Substitutions in a Minibinder Against a MarR Family Regulator

The target is a MarR family winged helix-turn-helix transcriptional regulator from Paeniglutamicibacter.

Target sequence: MPTSANITPPRDLSELFRRSTHRLRRTWTAKLAPFELTPYQSRALNCLDQQRWETESSATAGLRLKDIAERMRIAPRSATEVIDQLEAKKLVTRNADPLDRRATLVSLSDEGAALAQQVRSARRTHTEEYFGRLDAQERAELARILGKLAGSSDS

Starting binder sequence: SRALELARQALAFLEEQKPYMSSDQLARLRAEIQSKLMKAQDNPEYSPEIKEDLYDIAKDVMEQ

A model of the two together, with the target as the first chain:
Amino acid sequence: MPTSANITPPRDLSELFRRSTHRLRRTWTAKLAPFELTPYQSRALNCLDQQRWETESSATAGLRLKDIAERMRIAPRSATEVIDQLEAKKLVTRNADPLDRRATLVSLSDEGAALAQQVRSARRTHTEEYFGRLDAQERAELARILGKLAGSSDS
Amino acid sequence: SRALELARQALAFLEEQKPYMSSDQLARLRAEIQSKLMKAQDNPEYSPEIKEDLYDIAKDVMEQ
């Protein structure tokens, strides 16, 4: 079996990776703090924002709670709870599904869409700040390497 | 943190139960664990970093 001696000086890749990702995560958390969203609230807002961009013909297209739970990979009652919290903050609205009046669609309010845009902008800025220590070639190579480690798109 | 210790214990319990549970039983256990971890996010004493850690564990609960 081959012995791995990949680095001079020899440093543990697992530790370097752990330290890098921990720093990335902490700096993102600090950047997100002024928005006063829990991790669940932030992810639900992003989920609804992504749906809005994916819909060809309707800015009011929403997601059913079941679809939100599936996309977020959370239990249905957790999706209900986080949507209730966002509604209390006036960031989402609930409307009857025109194709099935027994179903409720959740969509961003105008305030929710504006907040989602601010969060997207903050994420872009944070990414530029964090990876700005790398030149373009280094960033491209890192993306290629991390893609290999993530195992493609079999999620 | 005590919250993170309890969350890790819940994940370990889930792993121990997997061979003995039906898919329906396991789904209910995952949902119950996630619900408790989500409710922990309402505790104002937890830092944003602890809340993110709890979210990551809850994601592992649903995805493992």

All structures and outcomes here are computed predictions, with no binding measurements behind them.

Trial 1 puts glutamate in place of the binder's Gln41, a helix 2 residue that rests against the target's Thr38, Pro39 and Tyr40. The variant is predicted to bind far more weakly than the starting design, which remains the template. No reliable complex emerges. Glutamate has nearly the shape of glutamine, so charge is the likely problem, perhaps because the binder's acidic Asp42 is next door.

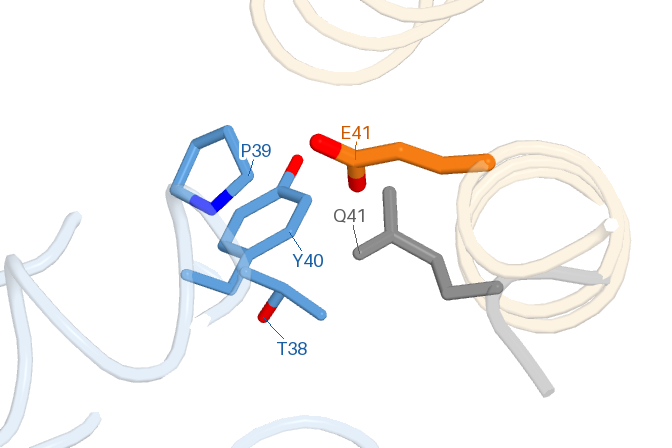
Glutamate in place of binder Gln41 near target Thr38, Pro39 and Tyr40, with the old side chain gray, the new one orange and the target's residues blue. Each close-up shows one of several predicted models, with close polar atoms joined by dashes; a bond that most other predictions lack is treated as absent in the text.

Trial 2 tests isoleucine in place of the binder's Met38, which lies in helix 2 against the target's Tyr40, Ser78 and Val82. This substitution is computed to be strongly favorable and enters the template. Ile38 keeps those partners, adds the target's Glu81 and makes a backbone hydrogen bond with its Gln85. Nearby, the binder's Ser35 and Lys39 gain contacts, while its Lys51 and Glu52 ease away from the target's Pro39. A compact, branched side chain probably seats helix 2 better than flexible methionine does.

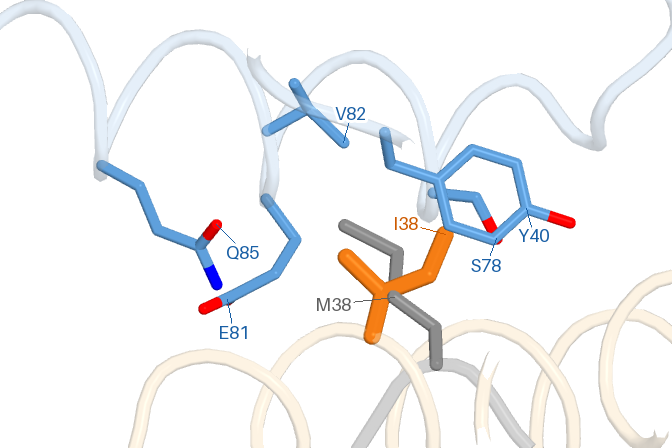
Isoleucine in place of binder Met38, with target Tyr40, Ser78, Glu81, Val82 and Gln85.

Trial 3 gives the binder serine in place of Gln41, asparagine in place of Asp42 and valine in place of Lys51. In the template, Gln41 hydrogen-bonds to the target's Thr38 and touches Pro39, Asp42 hydrogen-bonds to the target's own Gln41 and touches Gln85, and Lys51 grazes Pro39 from helix 3. The variant underperforms badly in silico and is dropped. Its placement is uncertain. Serine may be too short to cover the target's Thr38, but its effect cannot be separated from the others.

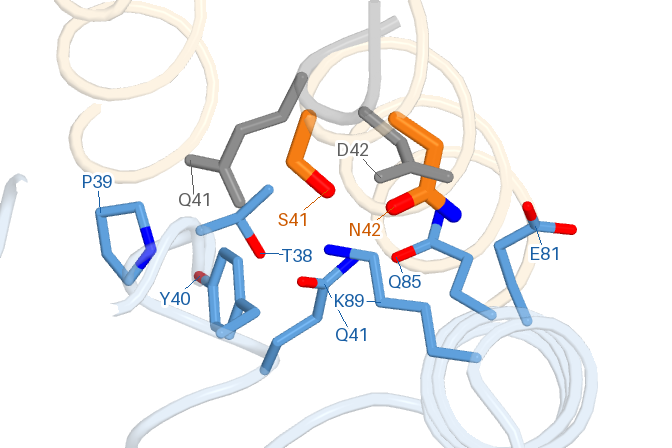
Serine in place of binder Gln41 and asparagine in place of Asp42, near target Thr38, Pro39, Gln41 and Gln85.

Trial 4 combines asparagine in place of the binder's Asp42, the partner of target Gln41 and Gln85, with valine in place of its Lys59, which brushes target Tyr40. The pair is predicted to be deleterious, so the template stands. Asn42 preserves the aspartate's contacts, and Val59 has no lasting partner. The binder's Glu52 moves its salt bridge from target Arg25 to Arg26 and loses a hydrogen bond to Thr29. Valine, a poor helix former, may be disturbing helix 3, though neither substitution is isolated.

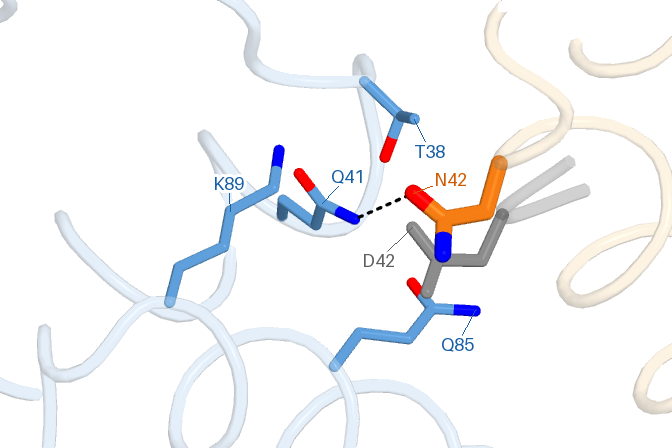
Asparagine in place of binder Asp42, with target Thr38, Gln41, Gln85 and Lys89.

Trial 5 places tryptophan in place of the binder's Glu32 and threonine in place of its Gln34, both in helix 2. Glu32 only skims the target's Arg77, whereas Gln34 lies against Ile74 and hydrogen-bonds to Ser78 and the backbone of Ala75. Much weaker binding is predicted, and neither is kept. The variant has no dependable docked position. Threonine probably cannot span the distance that glutamine's amide bridges, and tryptophan also removes an acid from beside an arginine.

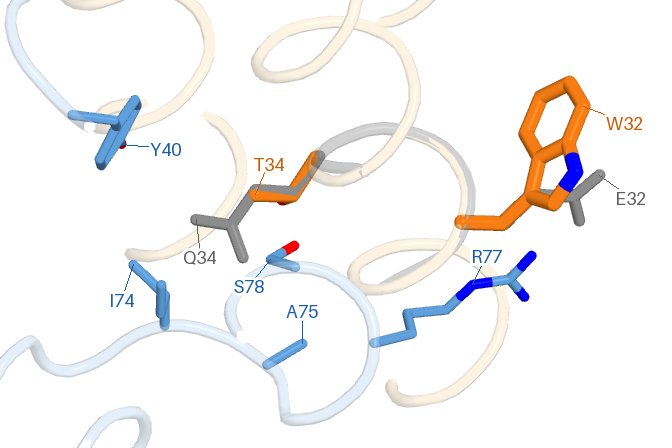
Tryptophan in place of binder Glu32 and threonine in place of Gln34, near target Ile74, Ala75, Arg77 and Ser78.

Trial 6 has aspartate in place of the binder's Ser35 and methionine in place of its Ile38. Ser35 touches the target's Arg77 and makes a backbone hydrogen bond with Ser78, while Ile38 sits among Tyr40, Ser78, Glu81 and Val82. The combination is computed to be very unfavorable and is discarded. Asp35 lands close to the like charge of target Glu81, and Met38 lacks the hydrogen bond to Gln85. Repulsion probably adds to the cost of undoing trial 2.

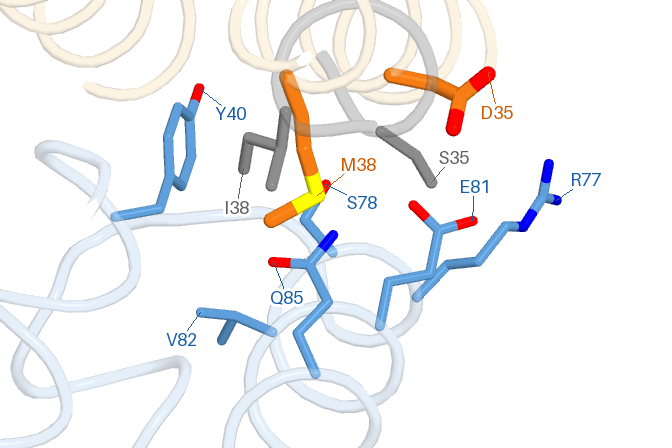
Aspartate in place of binder Ser35 and methionine in place of Ile38, with target Tyr40, Arg77, Ser78, Glu81 and Val82.

Trial 7 uses leucine in place of both Gln34 and Gln41 of the binder. The former hydrogen-bonds to the target's Ala75 and Ser78, the latter to its Thr38. In silico the variant falls far below the template, which is retained. No trustworthy binding arrangement is found. Leucine cannot form side-chain hydrogen bonds, and the loss at position 34 is a reasonable suspect, although either position could contribute.

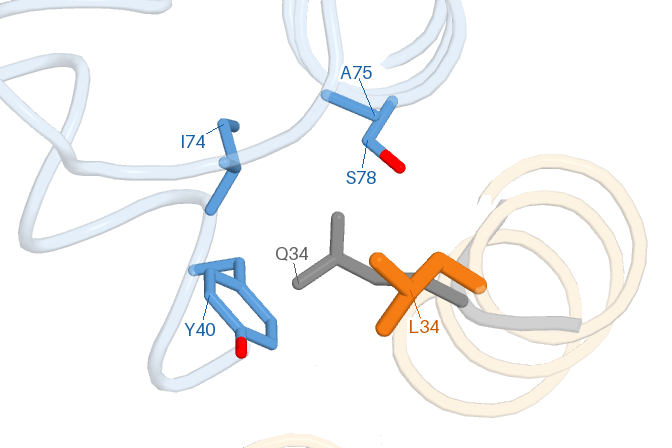
Leucine in place of binder Gln34, near target Tyr40, Ile74, Ala75 and Ser78.

Trial 8 introduces leucine in place of the binder's Ala31, which touches target Arg77, and glutamate in place of its Asp56, which forms a salt bridge from helix 3 to target Arg25. The result is predicted to be strongly deleterious, and both are set aside. The model cannot settle on a complex. Glutamate preserves the charge, so crowding by leucine or a mismatch in the acid's length are possible explanations.

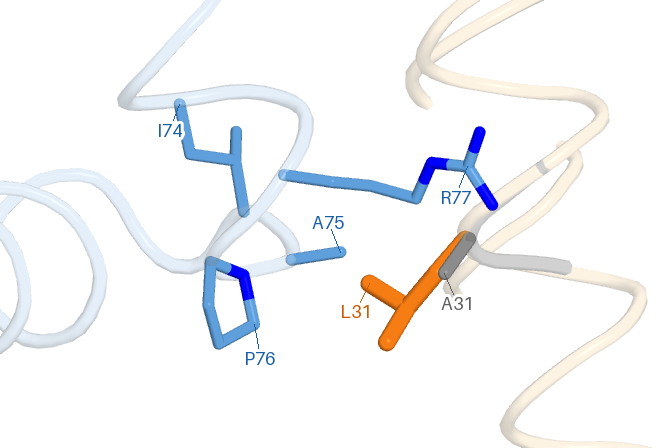
Leucine in place of binder Ala31, near target Ile74, Ala75, Pro76 and Arg77.

Trial 9 tests only methionine in place of the binder's Asp42, which hydrogen-bonds to target Gln41 and touches Gln85. It is predicted to bind much more weakly, leaving the template unchanged. No well-defined complex remains, and here a single substitution is responsible. The inference is that this glutamine-lined spot suits a short polar side chain, which can supply a hydrogen bond that methionine cannot.

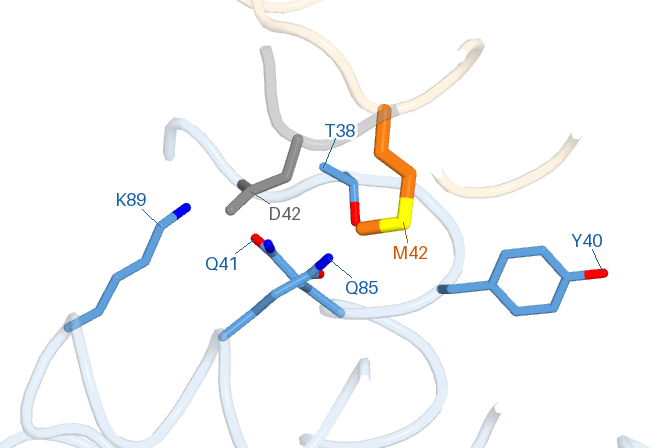
Methionine in place of binder Asp42, near target Thr38, Gln41, Gln85 and Lys89.

Trial 10 puts tryptophan in place of the binder's Ser35, beside target Arg77 and Ser78, and tyrosine in place of its Asp56, the salt-bridge partner of target Arg25. The variant outperforms the template in silico and replaces it. Trp35 lies against the target's Arg77 and Glu81, and Tyr56 against its Arg25. Aromatic rings pair well with arginine's flat, charged end, which may outweigh the lost polar contacts, though the credit cannot be divided. Elsewhere, the binder's Pro48 reaches target Ala33, its Glu52 switches its salt bridge to Arg26, and its Gln41 trades contacts for one with Tyr40, losing the hydrogen bond to Thr38.

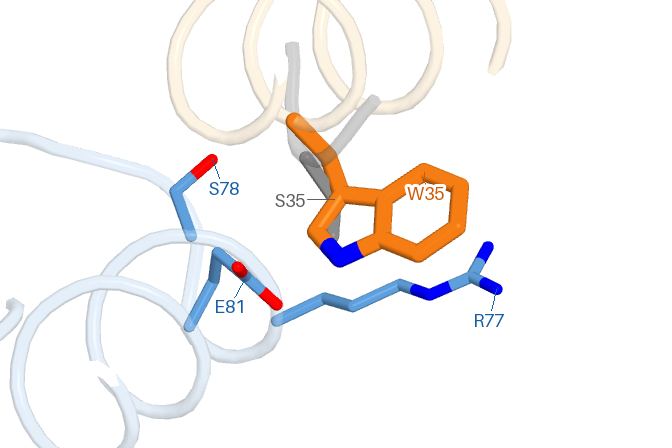
Tryptophan in place of binder Ser35, with target Arg77, Ser78 and Glu81.

Trial 11 gives the binder asparagine in place of Asp42, glutamine in place of Glu49 and phenylalanine in place of Tyr56. The old residues meet the target at Gln41 and Gln85, at Arg26, and at Arg25, respectively. Together the substitutions are computed to be highly unfavorable, and none is adopted. There is no credible complex to inspect. Each change is chemically modest, but losing an acid and a hydroxyl near the target's arginines may matter.

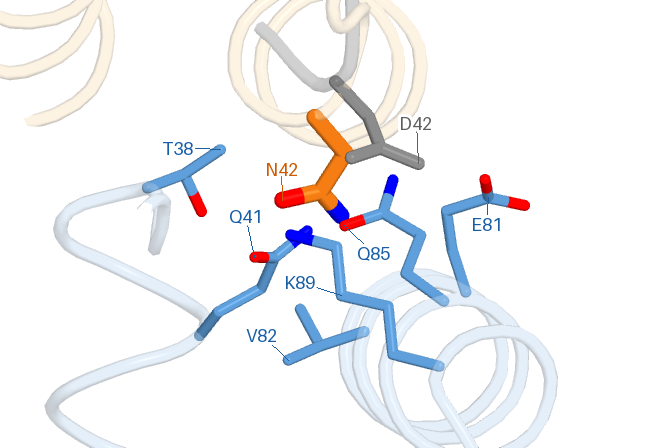
Asparagine in place of binder Asp42, near target Thr38, Gln41, Gln85 and Lys89.

Trial 12 alters helix 3 of the binder, with serine in place of Glu49, which touches target Arg26, and isoleucine in place of Ala58, which touches target Tyr40. Predicted binding is far weaker, so the template holds. The variant is not placed with any certainty. An acid beside the target's Arg26 disappears again, and isoleucine may also be too bulky where alanine already reaches the tyrosine.

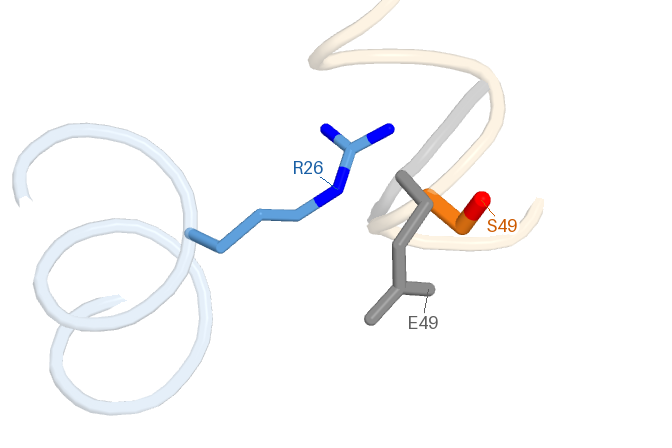
Serine in place of binder Glu49, near target Arg26.

Trial 13 has aspartate in place of both Ala31 and Glu52 of the binder. Ala31 by now only brushes the target's Ala75 and Ser78. Glu52 lies along target Arg25, with a salt bridge to Arg26 and a hydrogen bond to Thr29. The pair is predicted to be beneficial and joins the template. Asp31 rests against the target's Ala75, while Asp52 and the binder's unchanged Asp53 both form salt bridges with its Arg25. Focusing negative charge on that arginine may explain the gain, but Asp31 could share in it.

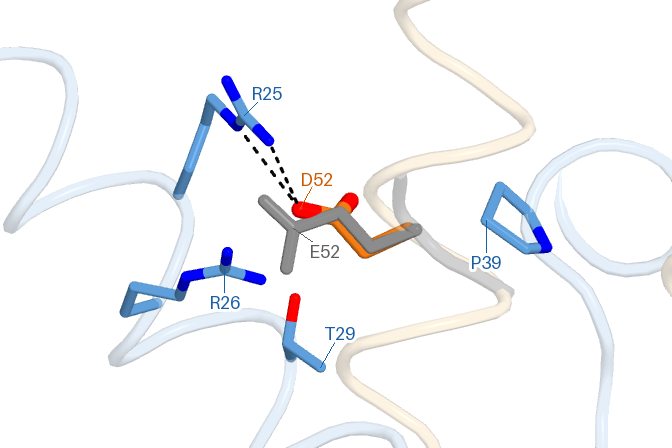
Aspartate in place of binder Glu52, with target Arg25, Arg26, Thr29 and Pro39.

Trial 14 pairs glutamate in place of the binder's Gln41, now against target Thr38 and Tyr40, with asparagine in place of its Asp42, still against target Gln41 and Gln85. The pair is predicted to be roughly neutral and is not carried forward. Glu41 touches the target's Thr38 and Pro39, and Asn42 keeps the earlier contacts. The contrast with trial 1 suggests that context matters: here the charge moves along by one position instead of doubling, and the template itself has changed.

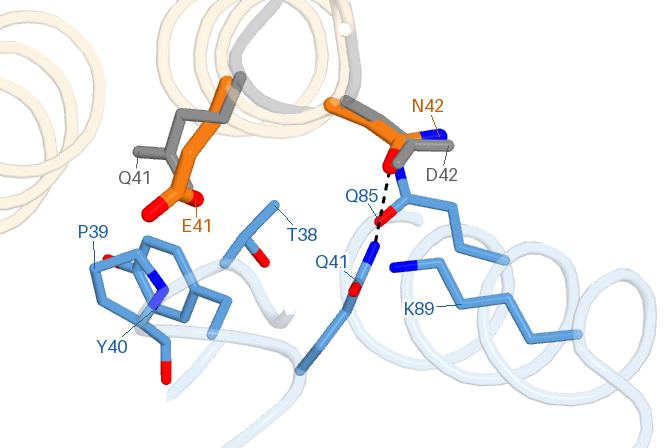
Glutamate in place of binder Gln41 and asparagine in place of Asp42, with target Thr38, Pro39, Gln41 and Gln85.

Trial 15 tries tyrosine in place of the binder's Lys39, which touches target Glu81, and glutamate in place of its Tyr56, which touches target Arg25. The variant underperforms by a wide margin in silico and is rejected. Its docking is unresolved. It gives up both a positive charge near a glutamate and a ring against an arginine, and either loss could be costly.

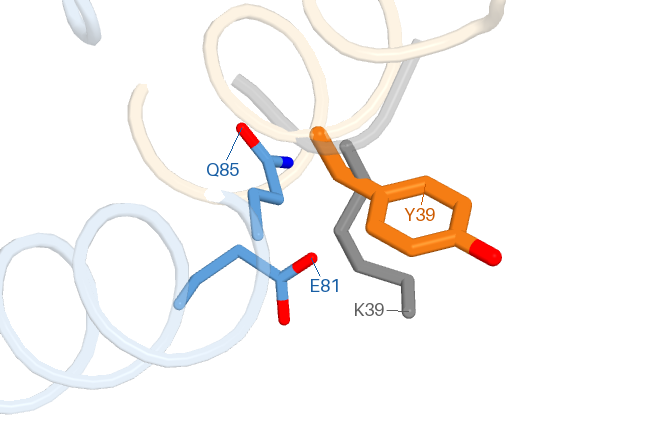
Tyrosine in place of binder Lys39, near target Glu81 and Gln85.

Trial 16 places tryptophan in place of the binder's Asp42, next to target Gln41 and Gln85, and leucine in place of its Tyr55. That helix 3 tyrosine covers the target's Pro39, Tyr40 and Arg43 and hydrogen-bonds to the arginine. The substitutions are predicted to be severely deleterious and are not retained. No convincing complex forms in the model. A large hydrophobic residue at position 42 echoes trial 9, and leucine lacks tyrosine's broad face and hydroxyl, so both are suspect.

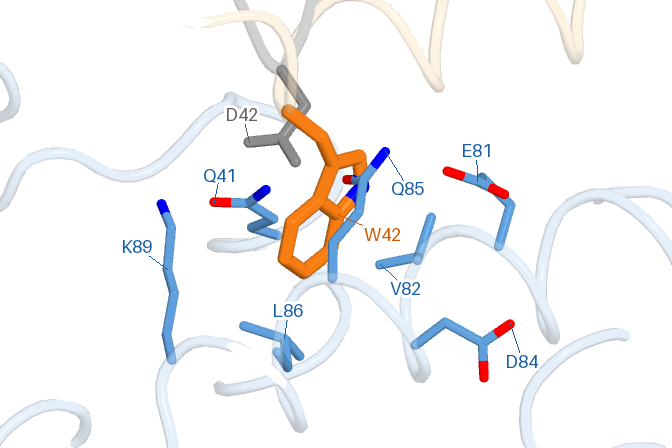
Tryptophan in place of binder Asp42, near target Gln41, Glu81, Gln85 and Lys89.

Trial 17 gives the binder methionine in place of Gln41, asparagine in place of Asp42 and leucine in place of Tyr46. Gln41 meets the target's Thr38 and Tyr40, Asp42 meets its Gln41 and Gln85, and Tyr46 sits in a loop without a persistent target partner. This variant is predicted to bind more tightly and becomes the template. The new residues keep the same contacts, with Leu46 also making none, so the contacts do not explain the gain. Methionine may suit a position whose hydrogen bond was already gone, but no substitution is isolated.

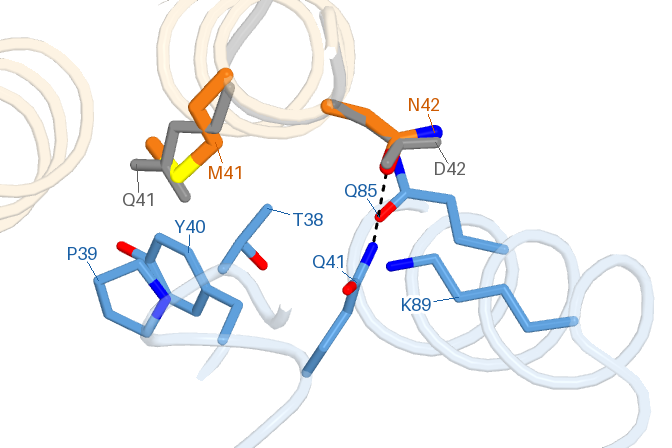
Methionine in place of binder Gln41 and asparagine in place of Asp42, with target Thr38, Tyr40, Gln41 and Gln85.

Trial 18 gives the binder valine in place of both Lys39 and Asp52, and leucine in place of Tyr56. Lys39 touches the target's Glu81, Asp52 forms a salt bridge with its Arg25, and Tyr56 leans on the same arginine. The set is computed to be very unfavorable, and the template stays. The variant finds no reliable position, plausibly because aliphatic side chains offer little to these charged target residues.

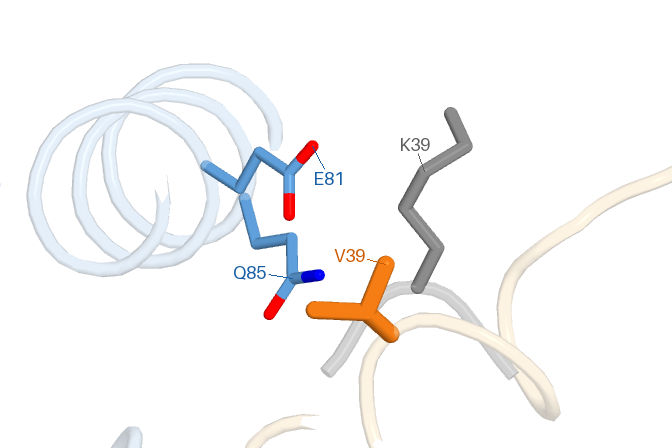
Valine in place of binder Lys39, near target Glu81 and Gln85.

The best design overall comes from trial 17 and is predicted to bind far more tightly than the start, with a confidently modelled interface. It carries Asp31, Trp35, Ile38, Met41, Asn42, Leu46, Asp52 and Tyr56.

Final binder sequence: SRALELARQALAFLEEQKPYMSSDQLARLRDEIQWKLIKAMNNPELSPEIKDDLYYIAKDVMEQ

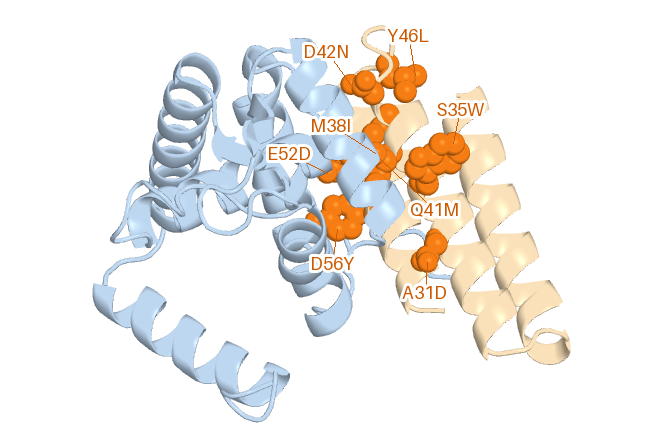
The whole final complex, with the target pale blue, the binder pale orange and the side chains that differ from the start as orange spheres.

On the binder's helix 2, the predictions favor isoleucine over methionine at position 38, among the target's Tyr40, Ser78 and Val82, the clearest gain from a single substitution. They favor keeping Gln34 to hydrogen-bond with target Ala75 and Ser78, and a short polar residue at 42 for target Gln41. Tryptophan at 35, Glu32 and Lys39 suit the target's Arg77 and Glu81, while methionine at 41 suits its Thr38 and Tyr40. On helix 3, they favor Tyr55 against target Pro39, Tyr40 and Arg43, and aspartates at 52 and 53 with tyrosine at 56 around target Arg25.

The predictions argue against large hydrophobic residues at binder position 42, adjacent acids at 41 and 42, an acid at 35 near target Glu81, and stripping the charged or aromatic partners from the target's Arg25 and Arg26. Most of these preferences come from combined substitutions, so they are less certain than those tested singly.